# Designing an antibody Fv against Cas2

The methionine that begins the chain of the CRISPR-associated endoribonuclease Cas2 lies on a strand near a lysine-rich helix. This surface is the target for an antibody Fv.

Target sequence: MFVVMAYDINVKRVNKALKIGRRYLSWTQNSLFEGELTKAQLAKLKAELKKVIKEDEDSIVFYLVRRPQYMERQVMGKEKGELGLIL

Starting design: VH: EVQLVESGGGLVQPGRSLRLSCTTSGFTFKDYIMSWFRQAPGKGLEWVGFIITKKYIGTAEYAAFVKGRFTISRDDSRSIAYLQMTSLKPEDTAVYYCSRSDEDSENNVYWGQGTLVTVSS VL: DILMTQTPLSLSVTPGQPASISCKSSQSLLLRKGNYPLYWYLQKPGQSPQLLIYEASNRTSGVPERFSGSGSGTDFTLKIRRVEAEDVGVYYCMQNYWITDTFGQGTKVEIK

The predicted pose of the binder on its target:
Amino acid sequence: MFVVMAYDINVKRVNKALKIGRRYLSWTQNSLFEGELTKAQLAKLKAELKKVIKEDEDSIVFYLVRRPQYMERQVMGKEKGELGLIL
Amino acid sequence: EVQLVESGGGLVQPGRSLRLSCTTSGFTFKDYIMSWFRQAPGKGLEWVGFIITKKYIGTAEYAAFVKGRFTISRDDSRSIAYLQMTSLKPEDTAVYYCSRSDEDSENNVYWGQGTLVTVSS
Amino acid sequence: DILMTQTPLSLSVTPGQPASISCKSSQSLLLRKGNYPLYWYLQKPGQSPQLLIYEASNRTSGVPERFSGSGSGTDFTLKIRRVEAEDVGVYYCMQNYWITDTFGQGTKVEIK
Repeated sequence: MFVVMAYDINVKRVNKALKIGRRYLSWTQNSLFEGELTKAQLAKLKAELKKVIKEDEDSIVFYLVRRPQYMERQVMGKEKGELGLIL
Repeated sequence: EVQLVESGGGLVQPGRSLRLSCTTSGFTFKDYIMSWFRQAPGKGLEWVGFIITKKYIGTAEYAAFVKGRFTISRDDSRSIAYLQMTSLKPEDTAVYYCSRSDEDSENNVYWGQGTLVTVSS
Repeated sequence: DILMTQTPLSLSVTPGQPASISCKSSQSLLLRKGNYPLYWYLQKPGQSPQLLIYEASNRTSGVPERFSGSGSGTDFTLKIRRVEAEDVGVYYCMQNYWITDTFGQGTKVEIK
């Protein structure tokens, strides 16, 4: 499945969360990851992030995309992040 | 040799509970995802759910039809996976299989022989 | 959920003849990586399911070369070049694209 992960995590914890996110997903820009995961990989990602975040302070949102071919990514300004996945 | 053996099936009345066990050997159980499937008599296969390793807290995921009635758990010290079923319905009548999901591919290559659960009044 | 539709539901084959089973999904199973999370299982009489093909076209270790998988998008096919007596059973396709794994209805293969 295609997953978009948006996060708002305290600076004290954000670097650990980014390291975890990069093992599963591609960082696209500040506060945003995307990529394809199996349901087991998504469960693992959530479990690892749960160990790092404070649930009463931090926020992570997962968008599960059933038909990613209907998504069109458009960039305004500088291209950030890791884009080698399509080529 | 990898072995999985399901047990705990039987005849049970609707609304009752039953716990199935998947006893394993021949591999390092704690390192693998364990999955449950079922097959109603004369029908096709259906995915029930899985449990990830306790390295990742041991979170379980379920098919929609479970609706909170089943719980998957694991005992890594005994190399056993469990399927706790509650509020059983006649449509839960099936042979229940456990399977090991390979770590890298997540393929279900190894299966137990199955255990029959019959839910009937 | 993604619906998986198999045809035919039953197939009688003379030993040594080919067999072909179709599986259609209710949506494309194409991953961005270019592969398909589409699987074929065989359940022989009185046995547990056996994984034959993973990712549409790859044989599991120990599966004879007479089995082959192909397809793309929504349309997938399992072929047996020369059916043998040990190939009798019910064949299921399965998808692992979305949250819930779903199986086709099964295709029973018998020997004439």

All structures and outcomes here are computed predictions, untested by experiment. Binder residues are marked heavy or light, and all others belong to Cas2. Numbering is sequential along each chain. The baseline is the best design so far.

## Round 1

Heavy Ser105 in CDR-H3 has no steady contact, and light Lys33 in CDR-L1 grazes Glu36. How would heavy S105N with light K33D change the interaction?

Prediction: It would weaken it. No reliable pose emerges. Aspartate may repel Glu36, though either substitution could be responsible.

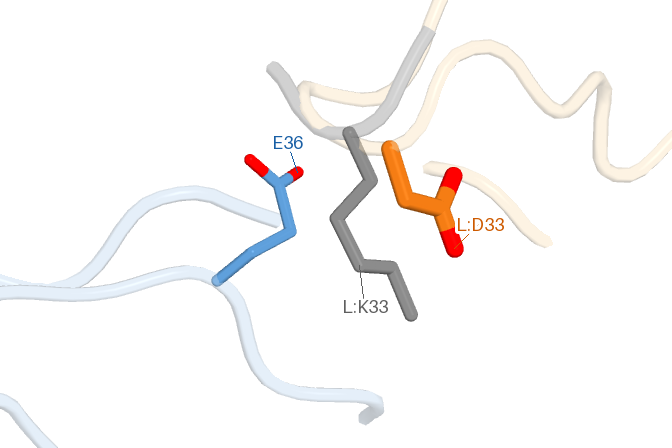
Light K33D, with the old side chain gray, the new one orange and target Glu36 blue. Dashes in these pictures mark polar contacts in a single prediction; the text goes by what most predictions agree on, which may be fewer bonds.

## Round 2

Light Tyr97 in CDR-L3 pairs its backbone with that of Met1 and hydrogen-bonds to the Arg66 backbone. Does light Y97L hurt or help binding?

Prediction: It hurts greatly, and the pose becomes uncertain. Leucine lacks the hydroxyl that probably reaches Arg66.

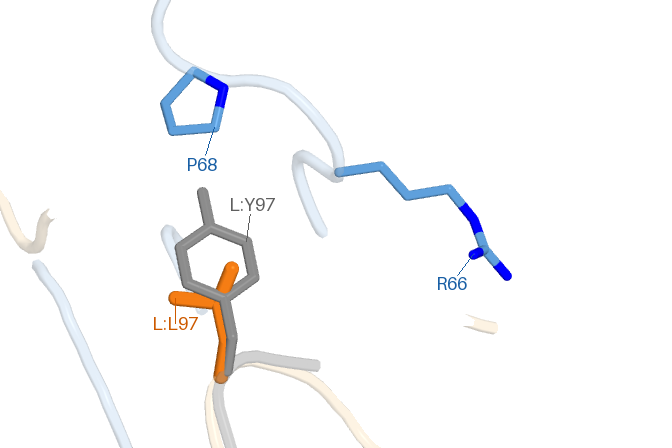
Light Y97L with target Arg66 and Pro68.

## Round 3

Heavy Ile33 in CDR-H1 brushes Ala40 and Lys44. If the heavy I33Y variant were made, would it lose grip?

Prediction: No, its grip stays about the same, and the baseline stands. Tyrosine rests against Ala40 and hydrogen-bonds to Lys44, but an exposed bond may gain little over contact with water.

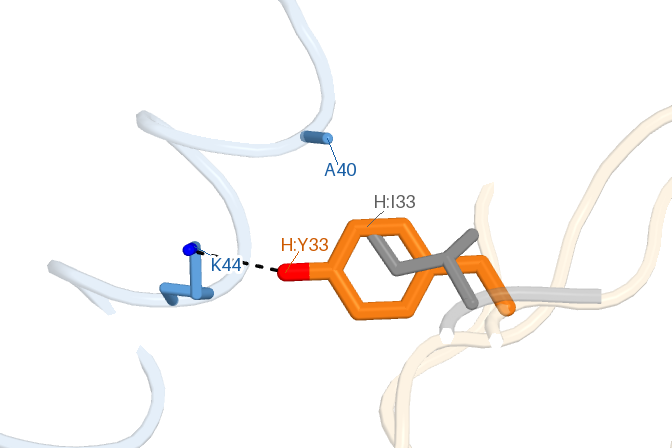
Heavy I33Y with target Ala40 and Lys44.

## Round 4

Light Ile99 in CDR-L3 lies against Met1 and Leu64. Claim: the light I99L variant binds better than the baseline. Agree or disagree?

Prediction: Agree, and it becomes the baseline. Leucine keeps only the Met1 contact, while light Asp1 gains a backbone hydrogen bond to Arg66. Moving the side-chain branch away from the backbone may let the loop settle better.

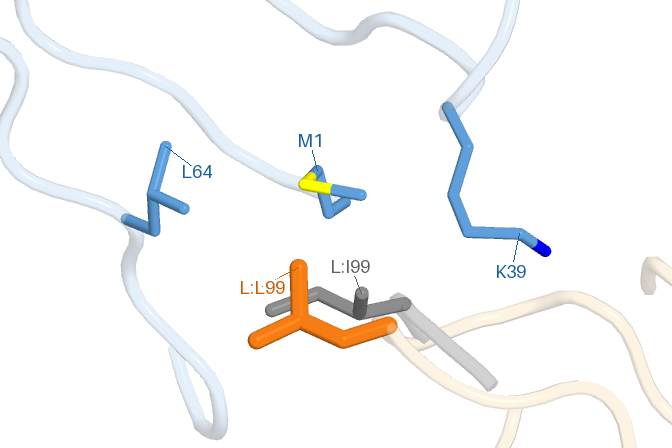
Light I99L with target Met1, Lys39 and Leu64.

## Round 5

Heavy Glu106 in CDR-H3 touches Thr38 and hydrogen-bonds to it. How should heavy E106Y rank against the baseline?

Prediction: Below it. Tyrosine leans on Lys39 instead, heavy Glu103 engages Lys44, and light Leu99 reaches Leu64. These gains apparently fail to repay the lost bond between carboxylate and threonine.

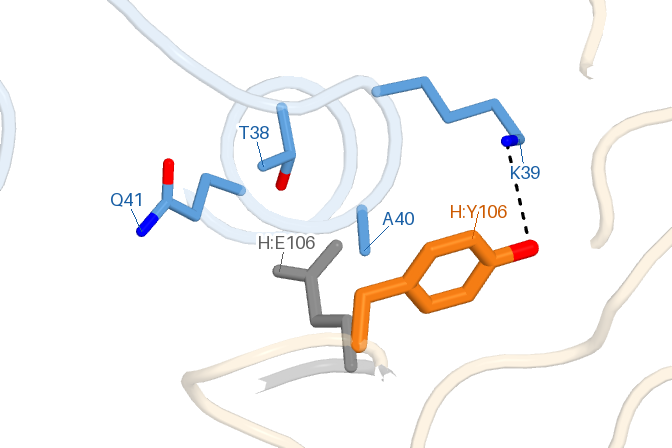
Heavy E106Y with target Thr38, Lys39, Ala40 and Gln41.

## Round 6

Heavy Tyr56 in CDR-H2 lies across Lys44 and Glu48, and light Asp101 in CDR-L3 forms a salt bridge with Lys39. Does the variant with heavy Y56E and light D101K bind less well than the baseline?

Prediction: Yes, far less well, with no dependable pose. Lysine facing Lys39 could repel it, and losing the aromatic ring may also cost.

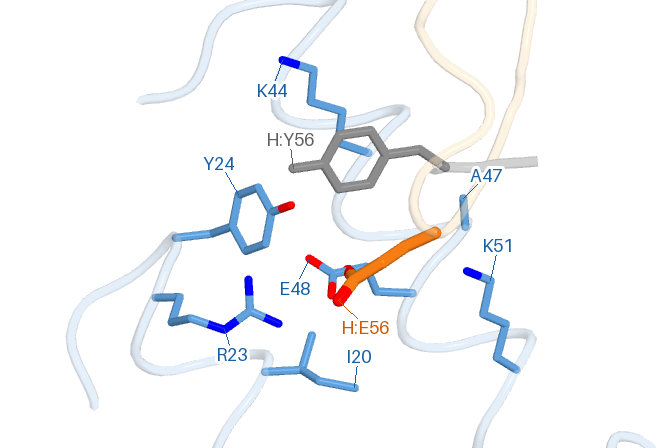
Heavy Y56E laid onto the earlier pose, with target residues including Lys44 and Glu48.

## Round 7

Heavy Phe50 in CDR-H2 covers Lys39 and Ala40. How would heavy F50L change the interaction?

Prediction: It likely wouldn't, so phenylalanine stays. Leucine retains only Ala40. Light Asn96 gains a hydrogen bond to Lys39, while light Lys33 loses the backbone bond to Glu36 that it makes in the baseline. The ring itself seems dispensable.

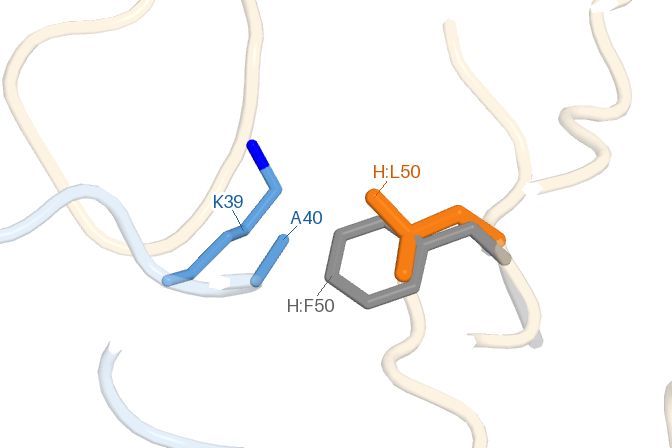
Heavy F50L with target Lys39 and Ala40.

## Round 8

Heavy Phe50 meets Lys39 and Ala40, while heavy Ile52, also in CDR-H2, meets Ala40, Ala43 and Lys44. Does heavy F50G with I52V hurt or help?

Prediction: It hurts severely, leaving no convincing pose. Glycine may open a cavity and loosen the loop, although its effect is not isolated.

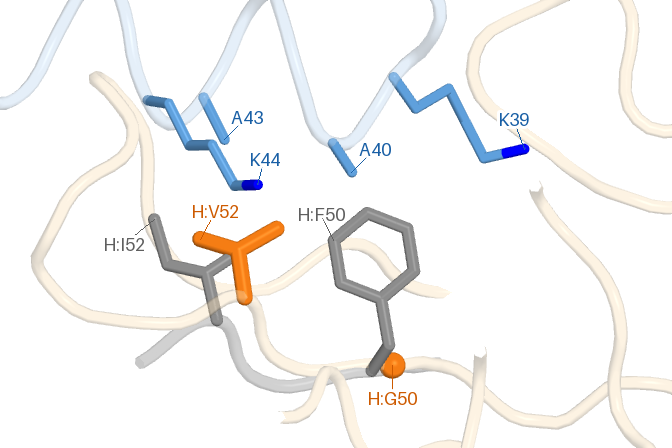
Heavy F50G and I52V laid onto the earlier pose, with target Lys39, Ala40, Ala43 and Lys44.

## Round 9

Light Arg32 in CDR-L1 contacts Phe2, forms a salt bridge with Glu34 and holds Glu36 through a backbone hydrogen bond. Heavy Phe50 adjoins Lys39 and Ala40. Would a variant with heavy F50Y and light R32P lose grip?

Prediction: Yes, its grip would loosen sharply, and its placement is unresolved. Proline removes both the charge and the backbone NH, a plausible cause, but the added tyrosine hydroxyl could also fit poorly.

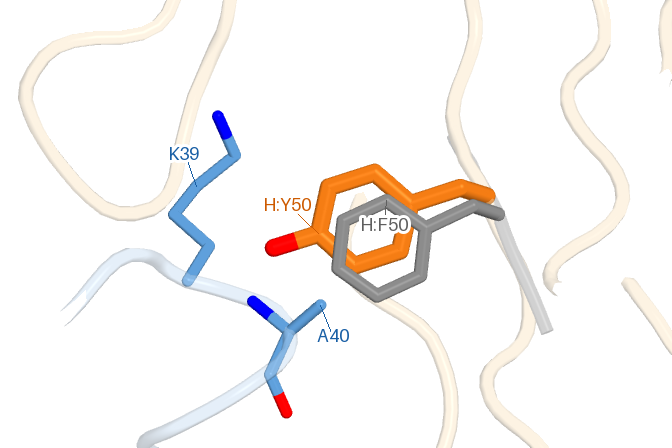
Heavy F50Y laid onto the earlier pose, with target Lys39 and Ala40.

## Round 10

Light Leu99 rests on Met1. Claim: the light L99V variant binds better than the baseline. Agree or disagree?

Prediction: Disagree; it binds worse. Valine still meets Met1, but light Gln27 loses a hydrogen bond to Arg66. Like isoleucine, valine branches next to the backbone, which may suit this loop less.

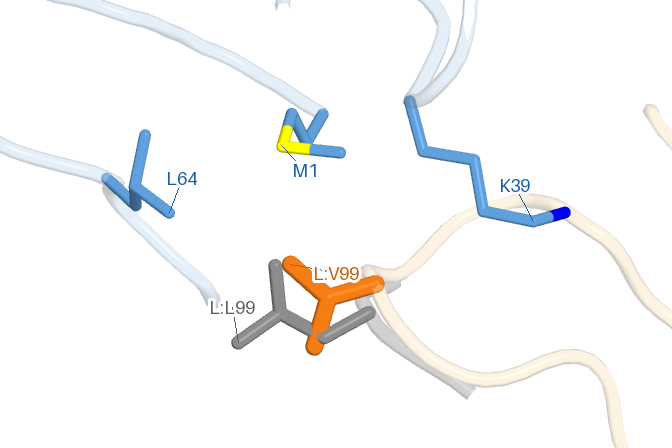
Light L99V with target Met1, Lys39 and Leu64.

## Round 11

Heavy Glu106 bonds to Thr38, and light Trp98 in CDR-L3 spans Met1, Leu64, Val65 and Arg66. How should heavy E106S with light W98E rank against the baseline?

Prediction: Far below it, without a trustworthy pose. Glutamate puts charge on a largely hydrophobic patch, and serine may fall short of Thr38. Their shares cannot be separated.

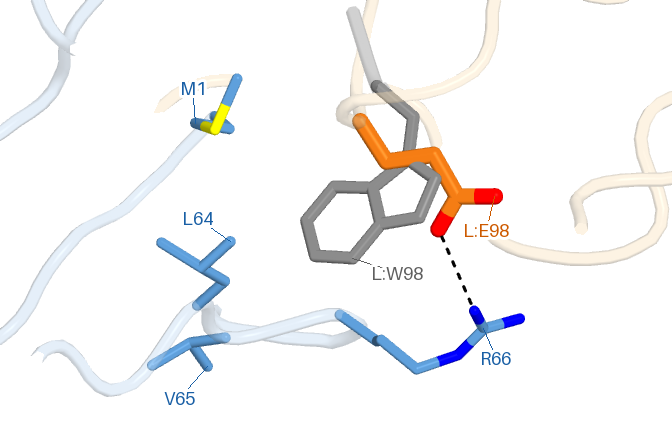
Light W98E with target Met1, Leu64, Val65 and Arg66.

## Round 12

Heavy Phe50 contacts Lys39 and Ala40, and light Leu31 in CDR-L1 contacts Glu36. Does the variant with heavy F50I and light L31Y bind less well?

Prediction: Yes, less well. Those contacts persist, tyrosine bonds to the Met1 backbone, and light Asn96 bonds to Lys39. However, light Arg32 loses its salt bridge with Glu34, which may outweigh the gains.

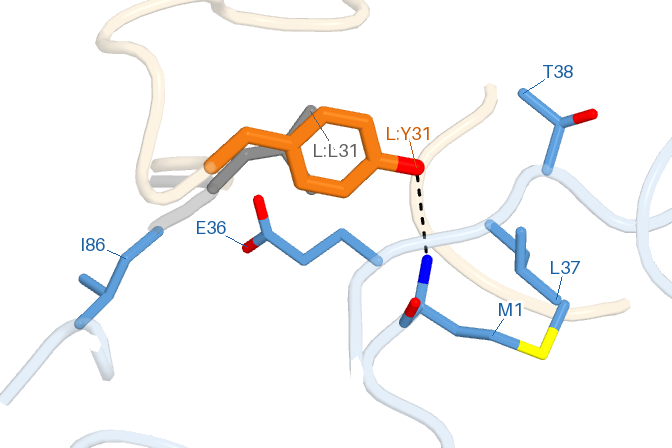
Light L31Y with target residues including Met1 and Glu36.

## Round 13

Light Lys33 makes a backbone hydrogen bond to Glu36, and light Leu99 touches Met1. How would light K33N with L99P change the interaction?

Prediction: It would weaken it greatly, and no pose is well supported. Proline might distort CDR-L3 where it meets Met1, though asparagine may contribute.

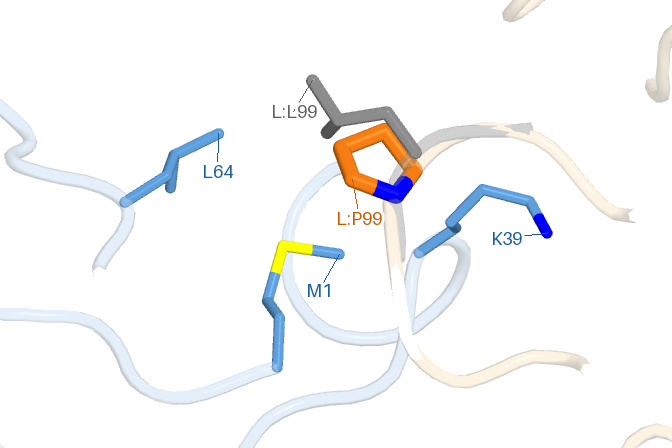
Light L99P with target Met1, Lys39 and Leu64.

## Round 14

Heavy Lys55 in CDR-H2 hydrogen-bonds through its backbone to Lys51. Does heavy K55F hurt or help?

Prediction: It hurts badly. The pose shifts, phenylalanine only skims Lys51, and light Asp1 loses its bond to Arg66. Even a backbone contact may depend on how the side chain positions its loop.

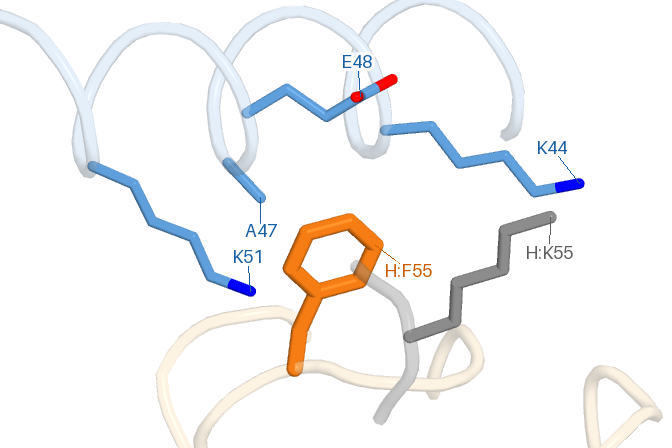
Heavy K55F, with the old binder laid onto the new pose beside target Lys44, Ala47, Glu48 and Lys51.

## Round 15

Heavy Tyr56 lies on Lys44 and Glu48, and light Lys33 bonds to Glu36. Would a variant with heavy Y56R and light K33R lose grip?

Prediction: Yes, a great deal, and no credible pose remains. Arginine at heavy 56 may be unwelcome among the helix's lysines, but neither substitution is tested alone.

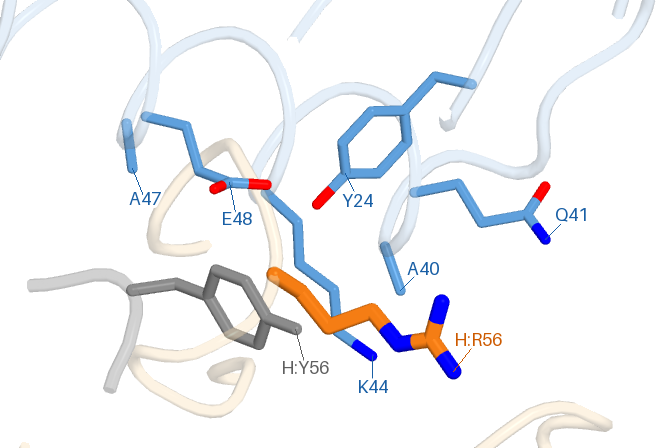
Heavy Y56R laid onto the earlier pose, with target residues including Lys44 and Glu48.

## Round 16

In CDR-H2, heavy Ile52 meets Ala40, Ala43 and Lys44, and heavy Ile57 meets Ala47 and Lys51. Claim: heavy I52V with I57S makes a better binder. Agree or disagree?

Prediction: Agree, and both join the baseline. The smaller residues only graze the same partners, so contacts do not explain the gain. Valine's presence here suggests that glycine is the larger problem in round 8.

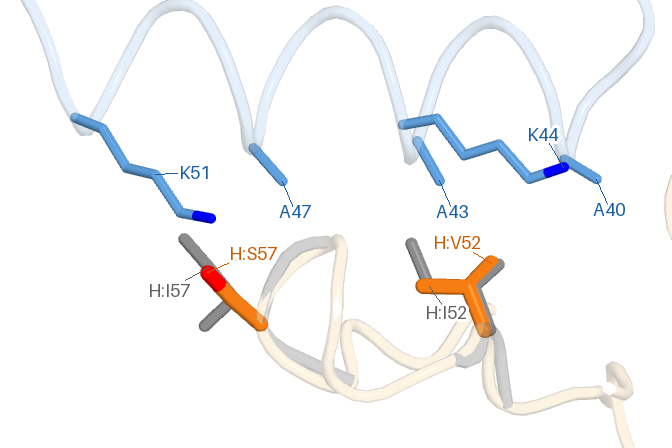
Heavy I52V and I57S with target Ala40, Ala43, Lys44, Ala47 and Lys51.

## Round 17

Heavy Ser57 brushes Ala47 and Lys51, and light Tyr97 bonds to the Met1 and Arg66 backbones. How should heavy S57E with light Y97L rank against the baseline?

Prediction: Below it. Glutamate settles against Ala47 and Lys51, forming a salt bridge with the lysine. Leucine keeps the Met1 bond but loses the one to Arg66, and round 2 suggests that this is the costly substitution.

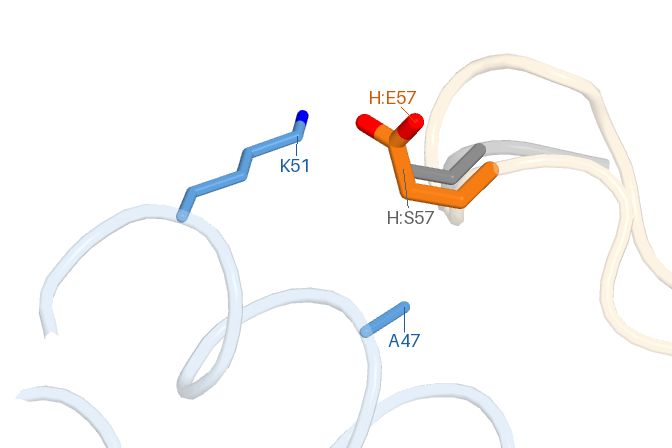
Heavy S57E with target Ala47 and Lys51.

## Round 18

Heavy Val52 skims Ala40, Ala43 and Lys44, and heavy Ser57 skims Ala47 and Lys51. Does the variant with heavy V52L and S57L bind less well?

Prediction: No, it binds better and becomes the baseline. Heavy Leu52 fits against Ala43 and Lys44, and heavy Leu57 against Ala47, Lys50 and Lys51. Heavy Glu103 gains a backbone bond to Lys44, while light Lys33 loses its bond to Glu36. Together, the leucines probably suit the alanines and the lysines' hydrocarbon stems.

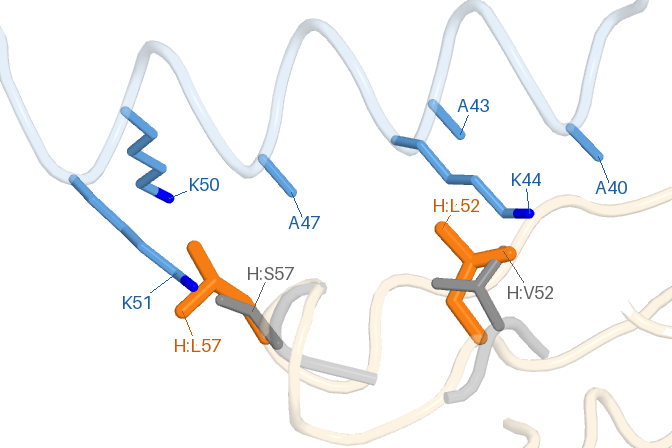
Heavy V52L and S57L with target Ala40, Ala43, Lys44, Ala47, Lys50 and Lys51.

## What Cas2 wants from a binder

The best design comes from round 18 and differs from the start by heavy I52L, heavy I57L and light I99L. It is predicted to bind far better than the start, with moderate confidence in its interface.

Final design: VH: EVQLVESGGGLVQPGRSLRLSCTTSGFTFKDYIMSWFRQAPGKGLEWVGFILTKKYLGTAEYAAFVKGRFTISRDDSRSIAYLQMTSLKPEDTAVYYCSRSDEDSENNVYWGQGTLVTVSS VL: DILMTQTPLSLSVTPGQPASISCKSSQSLLLRKGNYPLYWYLQKPGQSPQLLIYEASNRTSGVPERFSGSGSGTDFTLKIRRVEAEDVGVYYCMQNYWLTDTFGQGTKVEIK

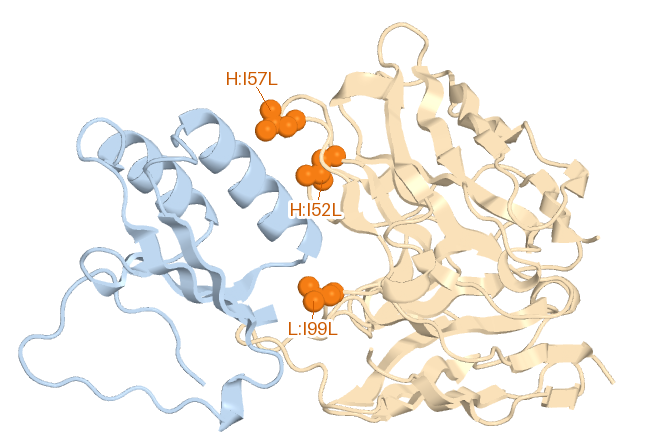
The final complex, with the target pale blue, the binder pale orange and side chains that differ from the start as orange spheres.

Around Met1 and Arg66, the predictions favor tyrosine at light 97 for hydrogen bonding and leucine at light 99 over isoleucine or valine. Light Trp98 covers the neighboring hydrophobic patch.

Along the helix, they favor leucines together at heavy 52 and 57, lysine at heavy 55, and phenylalanine or leucine at heavy 50, with heavy Glu106 bonding to nearby Thr38. Keeping heavy Tyr56, light Arg32, light Trp98 and light Asp101 opposite Lys39 also looks prudent, though that evidence comes from paired substitutions.

They disfavor phenylalanine at heavy 55 and, less certainly, proline in the contacting light loops, glycine at heavy 50 and like charges placed face to face. Added contacts alone do not ensure better predicted binding.